User: What is the target, and where does the binder sit?

Model: It is an EamA domain-containing protein from Chloroflexota, possibly just one domain of it. The site is largely helical and hydrophobic, with scattered polar groups. The design is an 81-residue minibinder that meets it with two helices.

User: These are the starting sequences.

Target: MDRSISMTRWRQNVQAHLGSGAIPILALTGGNLFFNIVANASFKISADSRTWREFLLWQVVGNLAGLVTVLTLTSLLRYLPLRVAFPLTTGLTVIGVQVVAARWLFHEPITPAQWMGTLFIVAGILLIGGR

Binder: SKEKEEEIEEEFLELLKIPSSQFAQQQQIALQKIKEVIEEKGIDNLSDDDKKFIIFVYIFLKLTYLIALFYIVDFFKKKLN

Backbone model:
Amino acid sequence: MDRSISMTRWRQNVQAHLGSGAIPILALTGGNLFFNIVANASFKISADSRTWREFLLWQVVGNLAGLVTVLTLTSLLRYLPLRVAFPLTTGLTVIGVQVVAARWLFHEPITPAQWMGTLFIVAGILLIGGR
Amino acid sequence: SKEKEEEIEEEFLELLKIPSSQFAQQQQIALQKIKEVIEEKGIDNLSDDDKKFIIFVYIFLKLTYLIALFYIVDFFKKKLN
């Protein structure tokens, strides 16, 4: 009896807390994801560059995007503890880079092993978000 | 309130590990490339435009790192007040 009531109250408190900041959380997480993708793409372009000027130019672009990722992660801490915010943004970045890089930028196929890895990351995010 | 302060302090310390993050790693890669260009070509063999570009990139990288650090410190100062 008391155990059942305690679990329901706990769930309600968690849901109420998550709902109160949903729009800012989505905006900051989305921005963090987008600029992480931009940063990683810029660093790949830099690594493939033929001249040192092109290399450094793309490092500058990627660095600027990286700065925004730091700012958005830090701002996300208004709504989420770091132990949730950091794995969430990191996991989403892995998924986003894999999808965007494979499909839109480099036209590389996603292997079954990469799909398994992505699924594992999603499961990890759900576990962290649940507790 | 003691629980809040302890959580904030832990978040601050973890976020200060930015020098070991992907952001800091990429900055080190860029700075190393600047060093390699200077060593390979020699400072006297670089054009004035090349020197200006290298100085710009160096300052840009250091400035963005300082901005990130300043923002983190300022954010947590506000949280503790």
């Amino acid at each position: 009896m008391d155990r059942s009531i305690s679990m329901t109250r706990w769930r309600q408190n968690v849901q109420a807390h998550l709902g109160s900041g949903a729009i800012p959380i989505l905006a900051l997480t989305g921005g963090n994801l987008f600029f992480n993708i931009v940063a990683n793409a810029s660093f790949k372009i830099s690594a493939d560059s033929r001249t040192w000027r092109e290399f450094l130019l793309w490092q500058v672009v990627g660095n600027l995007a990286g700065l925004v990722t730091v700012l958005t992660l830090t701002s996300l801490l208004r709504y989420l503890p770091l132990r949730v915010a950091f794995p969430l943004t990191t996991g989403l970045t892995v998924i986003g880079v894999q999808v965007v890089a494979a499909r839109w930028l480099f036209h590389e196929p996603i292997t079954p092993a990469q799909w398994m890895g992505t699924l594992f990351i999603v499961a990890g995010i759900l576990l962290i978000g649940g507790r | 309130s003691k629980e809040k302060e302890e959580e904030i302090e832990e978040e601050f310390l973890e976020l200060l590990k930015i020098p070991s993050s992907q952001f800091a790693q990429q900055q080190q890669i860029a700075l190393q490339k600047i060093k390699e260009v200077i060593e390979e070509k020699g400072i006297d063999n670089l054009s004035d435009d090349d020197k200006k570009f290298i100085i710009f990139v160096y300052i840009f990288l250091k400035l963005t790192y300082l901005i990130a650090l300043f923002y983190i410190v300022d954010f947590f100062k506000k949280k503790l007040n």

How are mutations judged?

Model: All structures and effects here come from computation, not experiment. Each trial mutates the working design, the best so far, and is compared with it. Mutations carry forward only if the variant is predicted to be better.

User: What do p.Phe75Val and p.Phe76Glu do?

Model: They are predicted to impair binding. Binder Phe75 lies against target Thr74, Leu77 and Arg78, while valine reaches only Thr74. Glutamate loses Phe76's contact with target Leu77. Removing both rings probably leaves this patch poorly covered.

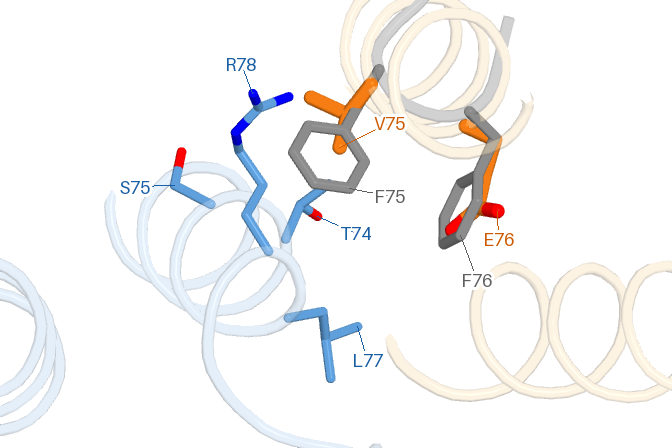
p.Phe75Val and p.Phe76Glu near target Thr74, Leu77 and Arg78, with old side chains gray, new ones orange and target residues blue. Throughout, dashed lines are the polar contacts of just the one model drawn; the text counts only contacts that most of the models share.

User: What about p.Gln26Met with p.Phe53Gln?

Model: Predicted affinity falls sharply, and the binder cannot be placed reliably. In the working design, Gln26 hydrogen-bonds to target Gln59, and Phe53 nestles among target Trp52, Arg53, Leu56 and Leu57. Giving up either the polar partner or the ring could be responsible.

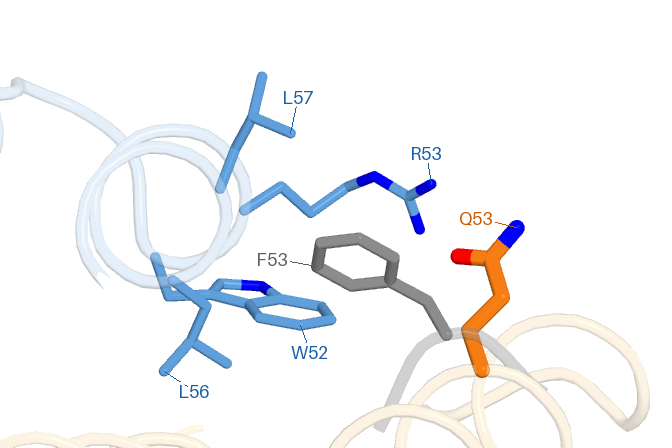
p.Phe53Gln overlaid on the earlier pose, near target Trp52, Arg53, Leu56 and Leu57.

User: And p.Glu14Asp with p.Lys33Leu?

Model: This is a much poorer predicted binder. Both positions keep their target partners: Leu82 for Asp14, and Trp52, Phe55 and Leu56 for Leu33. Binder Phe76 and Lys79 lose target Leu77, but the local contacts do not explain the drop.

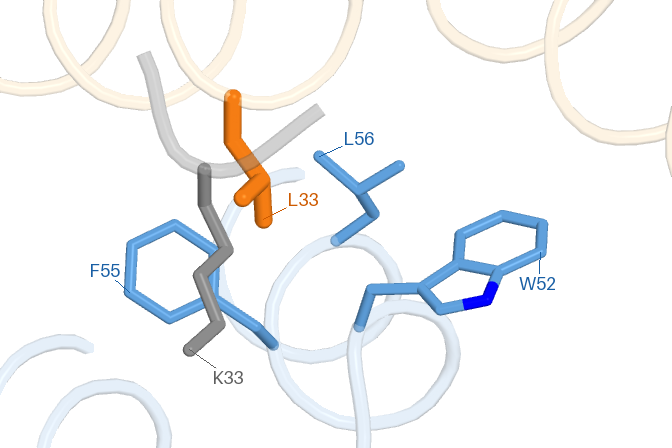
p.Lys33Leu beside target Trp52, Phe55 and Leu56.

User: How do p.Glu11Arg and p.Ile67Met fare?

Model: They are predicted to impair binding severely. Binder Glu11 rests on target Leu82 and hydrogen-bonds to its backbone, whereas arginine finds no stable partner, perhaps because it cannot accept that bond. Methionine only grazes target Leu67, which isoleucine packs against.

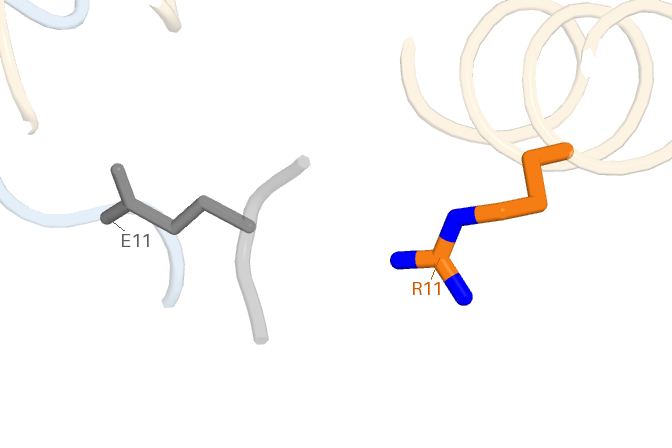
p.Glu11Arg, with the old binder overlaid on the new pose and no target residue close enough to draw.

User: What happens with p.Leu15His and p.Gln26Arg?

Model: Predicted affinity rises, and both enter the working design. Binder position 15 trades nonpolar contact with target Leu73 and Thr74 for a hydrogen bond to Thr74, which suits histidine's polar ring. Arg26 stays against target Phe43 but loses glutamine's bond to Gln59. Binder Pro19 also gains target Leu73 and Phe86. Neither mutation can be credited alone.

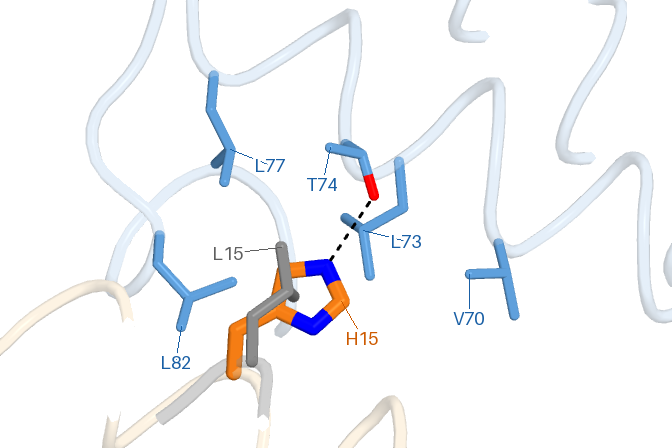
p.Leu15His near target Leu73, Thr74 and Leu77.

User: What about p.Phe23Trp with p.Val37Pro?

Model: The pair makes a far poorer predicted binder. Tryptophan keeps target Gly66, Leu67 and Val70 and adds Asn63, while proline still meets target Trp52. Proline lacks the backbone NH that a helix uses, so it may distort the binder's first helix despite these contacts.

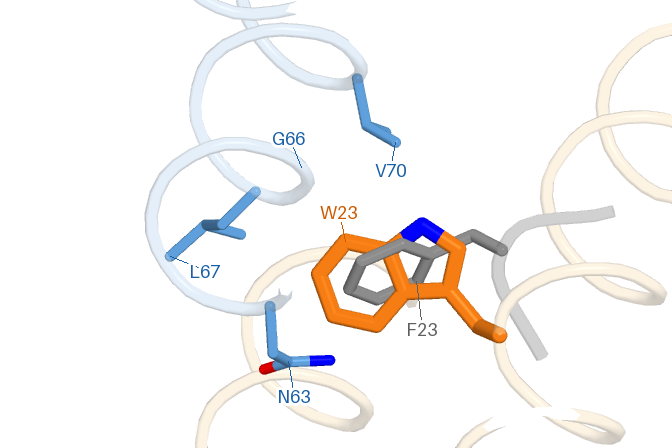
p.Phe23Trp beside target Asn63, Gly66, Leu67 and Val70.

User: And p.His15Val with p.Ile72Tyr?

Model: Predicted affinity drops steeply. Valine cannot form histidine's hydrogen bond to target Thr74 and makes no lasting contact. Tyrosine gives up isoleucine's packing against target Val70 and only brushes Thr74. Both positions lose their hold, so either may contribute.

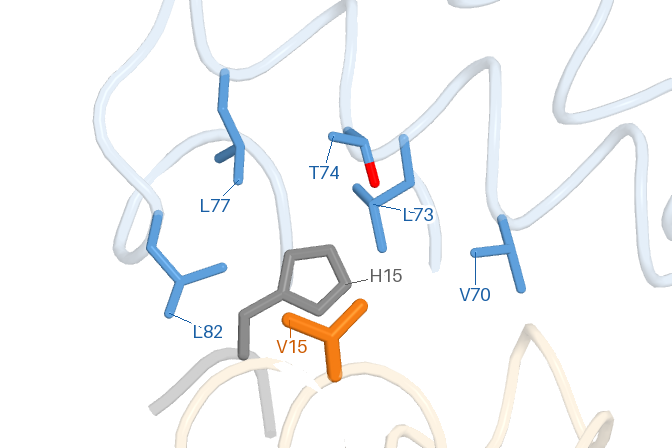
p.His15Val near target Leu73, Thr74 and Leu77.

User: What do p.Lys33Glu and p.Ile72Phe do?

Model: They are predicted to impair binding greatly. Glutamate keeps target Phe55 and Leu56 but loses Trp52, whose ring may prefer lysine's long, positively charged side chain. Phenylalanine meets target Thr74 instead of Val70, and binder Glu11 loses its bond to the target backbone.

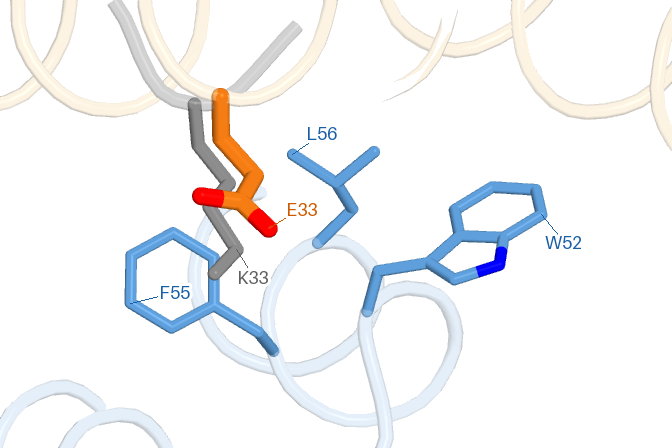
p.Lys33Glu beside target Trp52, Phe55 and Leu56.

User: How about p.Pro19Met with p.Ile29Gly?

Model: They are predicted to improve binding, and both join the working design. Their own contacts do not explain it: methionine leaves proline's target partners, Leu73 and Phe86, and glycine loses most of isoleucine's contact with target Phe55. However, binder His15 now packs against target Leu73, Thr74 and Leu77. Removing a helical proline and a bulky side chain may let the helix settle differently.

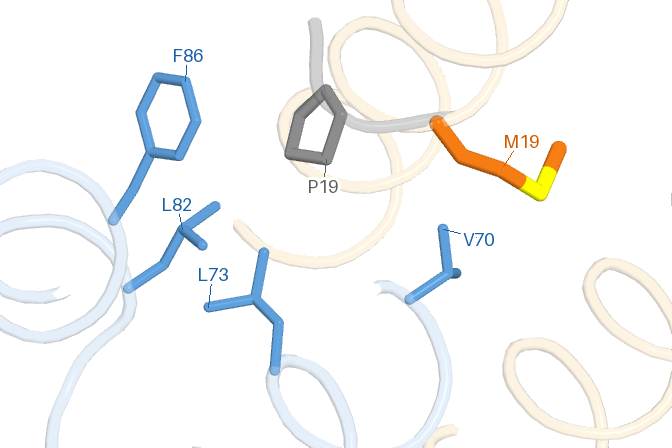
p.Pro19Met near target Val70, Leu73, Leu82 and Phe86.

User: What happens with p.Arg26Leu and p.Lys33Leu?

Model: Predicted affinity falls. In the current working design, Arg26 hydrogen-bonds to target Asn36, Thr69 and the Gly66 backbone. Leucine keeps the packing against target Phe43 and Gly66 and a main-chain bond to Asn63, but its side chain cannot donate hydrogen bonds. That is a plausible cost, although Leu33, with unchanged partners, may also contribute.

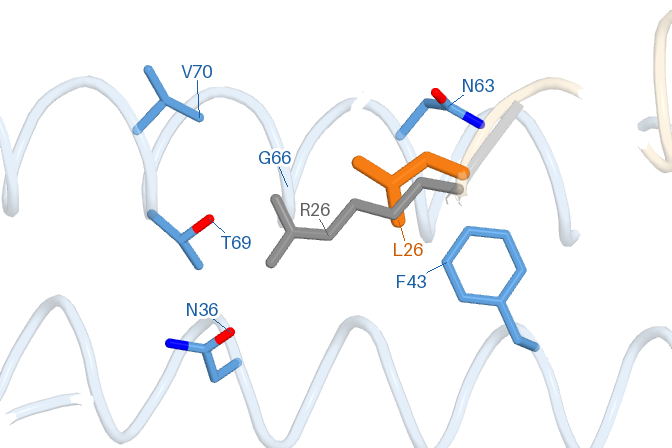
p.Arg26Leu among target Asn36, Phe43, Gly66 and Thr69.

User: And p.Ile18Val with p.Val57Ala?

Model: The variant is a poorer predicted binder. Val18 keeps target Phe86 but loses Leu82. Ala57 loses target Leu56 and scarcely reaches Val60. Both shorter side chains probably leave gaps against hydrophobic surface.

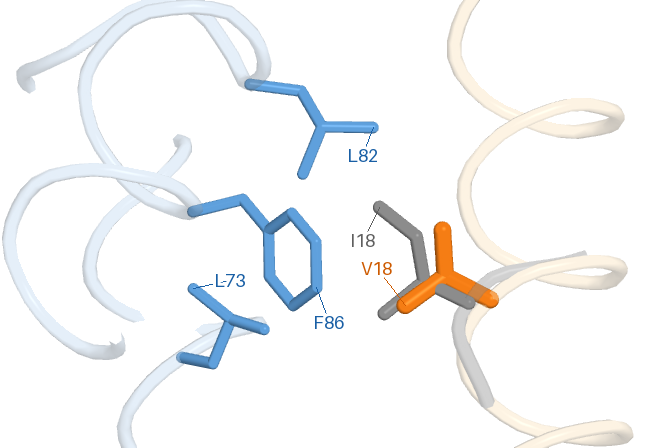
p.Ile18Val near target Leu82 and Phe86.

User: What about p.Phe53Thr and p.Phe60Arg?

Model: Predicted affinity falls a long way, with no trustworthy binding arrangement. In the working design, Phe53 covers target Trp52, Arg53 and Leu56, and Phe60 covers target Val60 and Leu64. A small polar residue and a charged one are probably poor substitutes on these mostly oily patches.

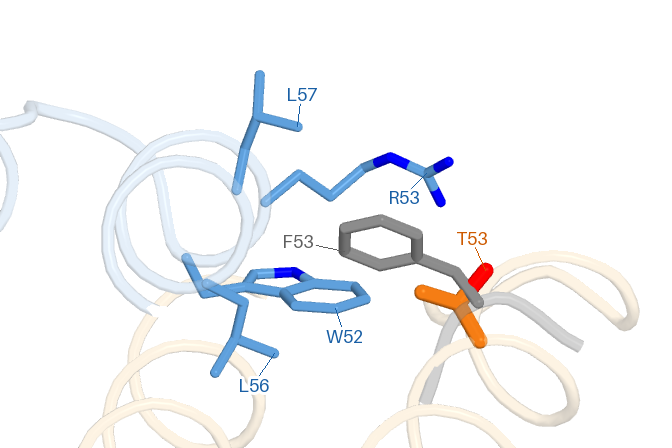
p.Phe53Thr overlaid on the earlier pose, near target Trp52, Arg53 and Leu56.

User: How do p.Arg26Glu and p.Lys33Tyr fare?

Model: They are predicted to impair binding substantially. Glutamate retains only target Phe43 and loses all of arginine's hydrogen bonds, suggesting that this pocket suits a donor better than an acid. Tyrosine keeps lysine's target partners, Trp52, Phe55 and Leu56, though that does not show it is harmless.

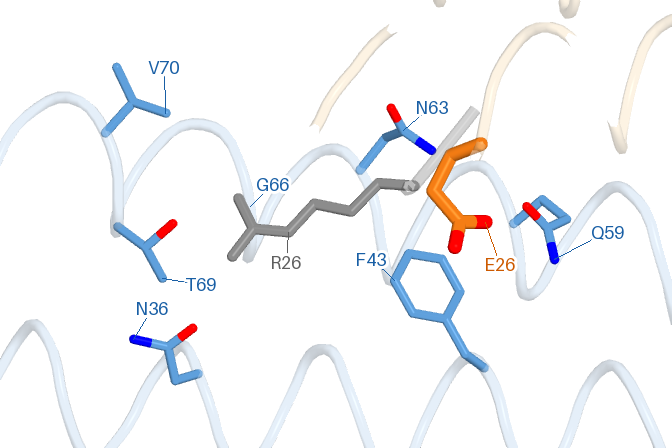
p.Arg26Glu near target Asn36, Phe43, Gly66 and Thr69.

User: And p.Ala30Lys with p.Phe60Ser?

Model: This is a far poorer predicted binder, and its placement is uncertain. Binder Ala30 sits against target Gln59 and hydrogen-bonds to it through the main chain, so lysine may crowd that spot. Serine removes the ring that covers target Val60 and Leu64.

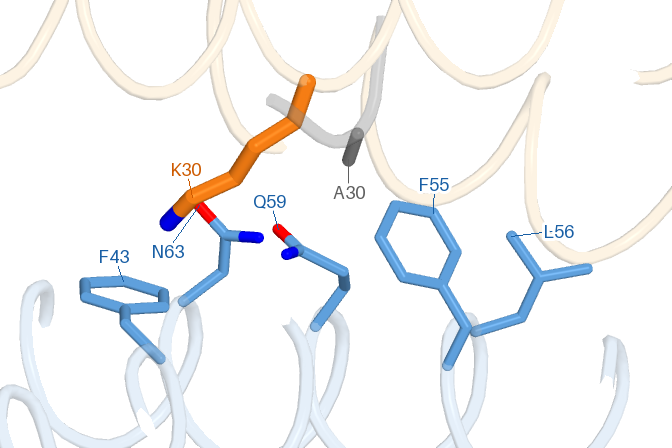
p.Ala30Lys near target Leu56, Gln59 and Asn63.

User: What do p.Ala30Met and p.Ile72Leu do?

Model: Predicted affinity falls markedly. Methionine reaches target Leu56 and Val60 as well as Gln59, but alanine's main-chain bond disappears. Leucine hardly meets target Thr74, which isoleucine now rests on. The added bulk at binder position 30 may hinder a close approach.

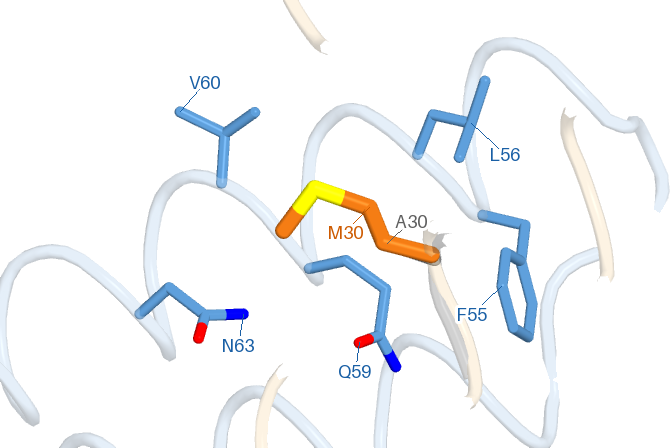
p.Ala30Met beside target Leu56, Gln59 and Val60.

User: What about p.Ala30Thr with p.Ile72Gln?

Model: They are predicted to impair binding heavily. Threonine touches and hydrogen-bonds to target Gln59, but alanine's main-chain bond is gone, and binder Arg26 loses its bonds to target Asn36 and Asn63. Glutamine only skims target Val70 and Thr74. Even modest bulk at position 30 may disturb the fit, though losing Ile72 could matter as much.

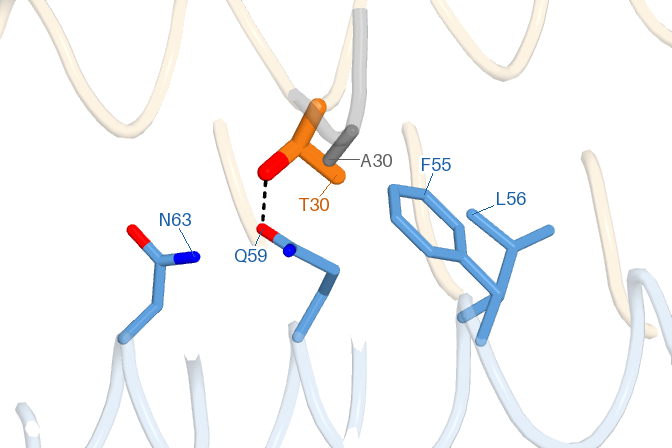
p.Ala30Thr beside target Leu56, Gln59 and Asn63.

User: And p.Phe23Asn with p.Arg26Lys?

Model: Predicted affinity is essentially unchanged, so the working design stays. Asparagine loses phenylalanine's contact with target Val70, which binder Met19 and Ala68 pick up. Lysine keeps target Phe43, Gly66 and the bonds to Thr69 and Asn63, but not those to Asn36 and the Gly66 backbone. Another long, positive donor seems able to do much of arginine's job.

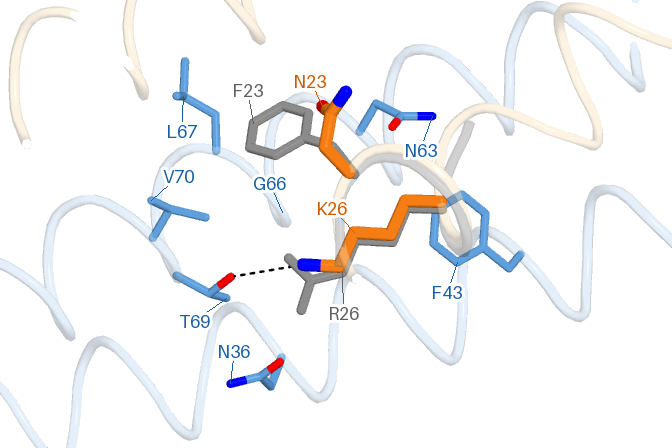
p.Arg26Lys and p.Phe23Asn near target Phe43, Gly66, Thr69 and Val70.

User: What happens with p.Glu14Met and p.Phe53Lys?

Model: They make a poorer predicted binder. Methionine keeps glutamate's contact with target Leu82. Lysine loses target Arg53 and Leu56 and only grazes Trp52. The missing ring is the likelier cause, as glutamine and threonine here also accompany predicted losses.

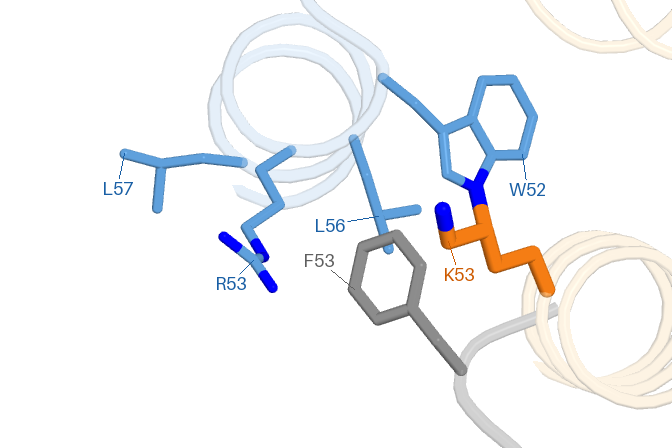
p.Phe53Lys near target Trp52, Arg53 and Leu56.

User: How about p.Glu11Met with p.Phe75Tyr?

Model: Predicted affinity falls. Tyrosine keeps target Thr74, Leu77 and Arg78 and adds a hydrogen bond to the Leu77 backbone. Methionine, however, loses glutamate's bond to target Leu82 and most of its contact there. That loss may outweigh any benefit from tyrosine.

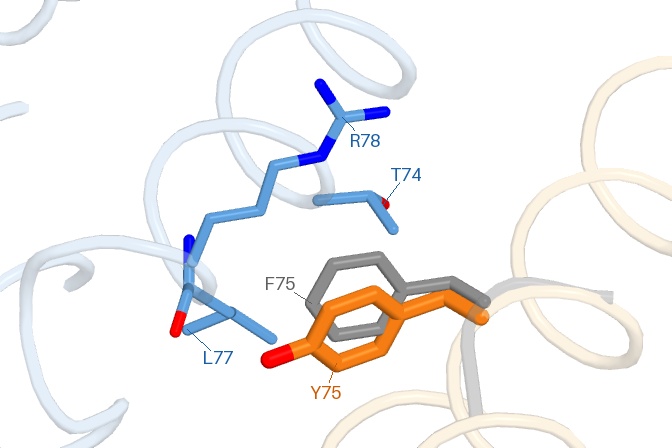
p.Phe75Tyr beside target Thr74, Leu77 and Arg78.

User: Which design is best overall?

Model: The one carrying p.Leu15His, p.Pro19Met, p.Gln26Arg and p.Ile29Gly. It is a far better predicted binder than the start, with a confidently modelled interface.

Final sequence: SKEKEEEIEEEFLEHLKIMSSQFAQRQQGALQKIKEVIEEKGIDNLSDDDKKFIIFVYIFLKLTYLIALFYIVDFFKKKLN

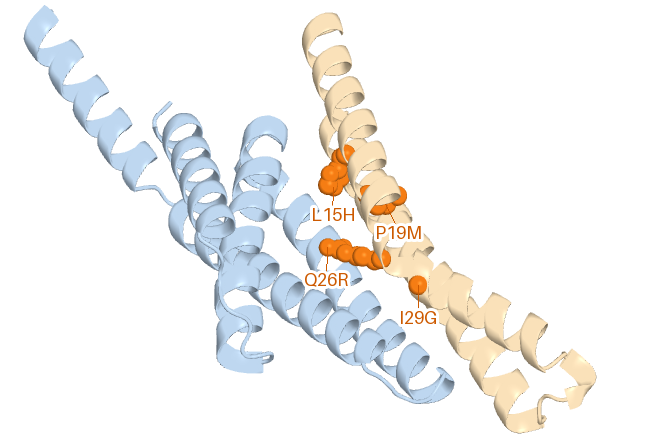
The final complex, with the target pale blue, the binder pale orange and side chains that differ from the start as orange spheres.

User: What does this target want from a binder?

Model: Paired mutations make single-position lessons tentative. On the binder's first helix, the predictions favor a long, positive donor at 26, reaching past target Phe43 to Thr69, histidine at 15 for target Thr74, and glutamate at 11 for the target Leu82 backbone. They also favor alanine at 30, close to target Gln59, and lysine at 33 against target Trp52. Met19 and Gly29 help as a pair, apparently indirectly.

Hydrophobic cover carries much of the rest. The predictions favor aromatic rings at binder 53 for target Trp52 and Leu56, at 60 for target Val60 and Leu64, and at 75 and 76 around target Leu77, supported by branched side chains at binder 18, 57, 67 and 72. They disfavor polar replacements for those rings, shortened hydrophobic side chains, bulk at 30, an acid or leucine at 26, and proline within the first helix.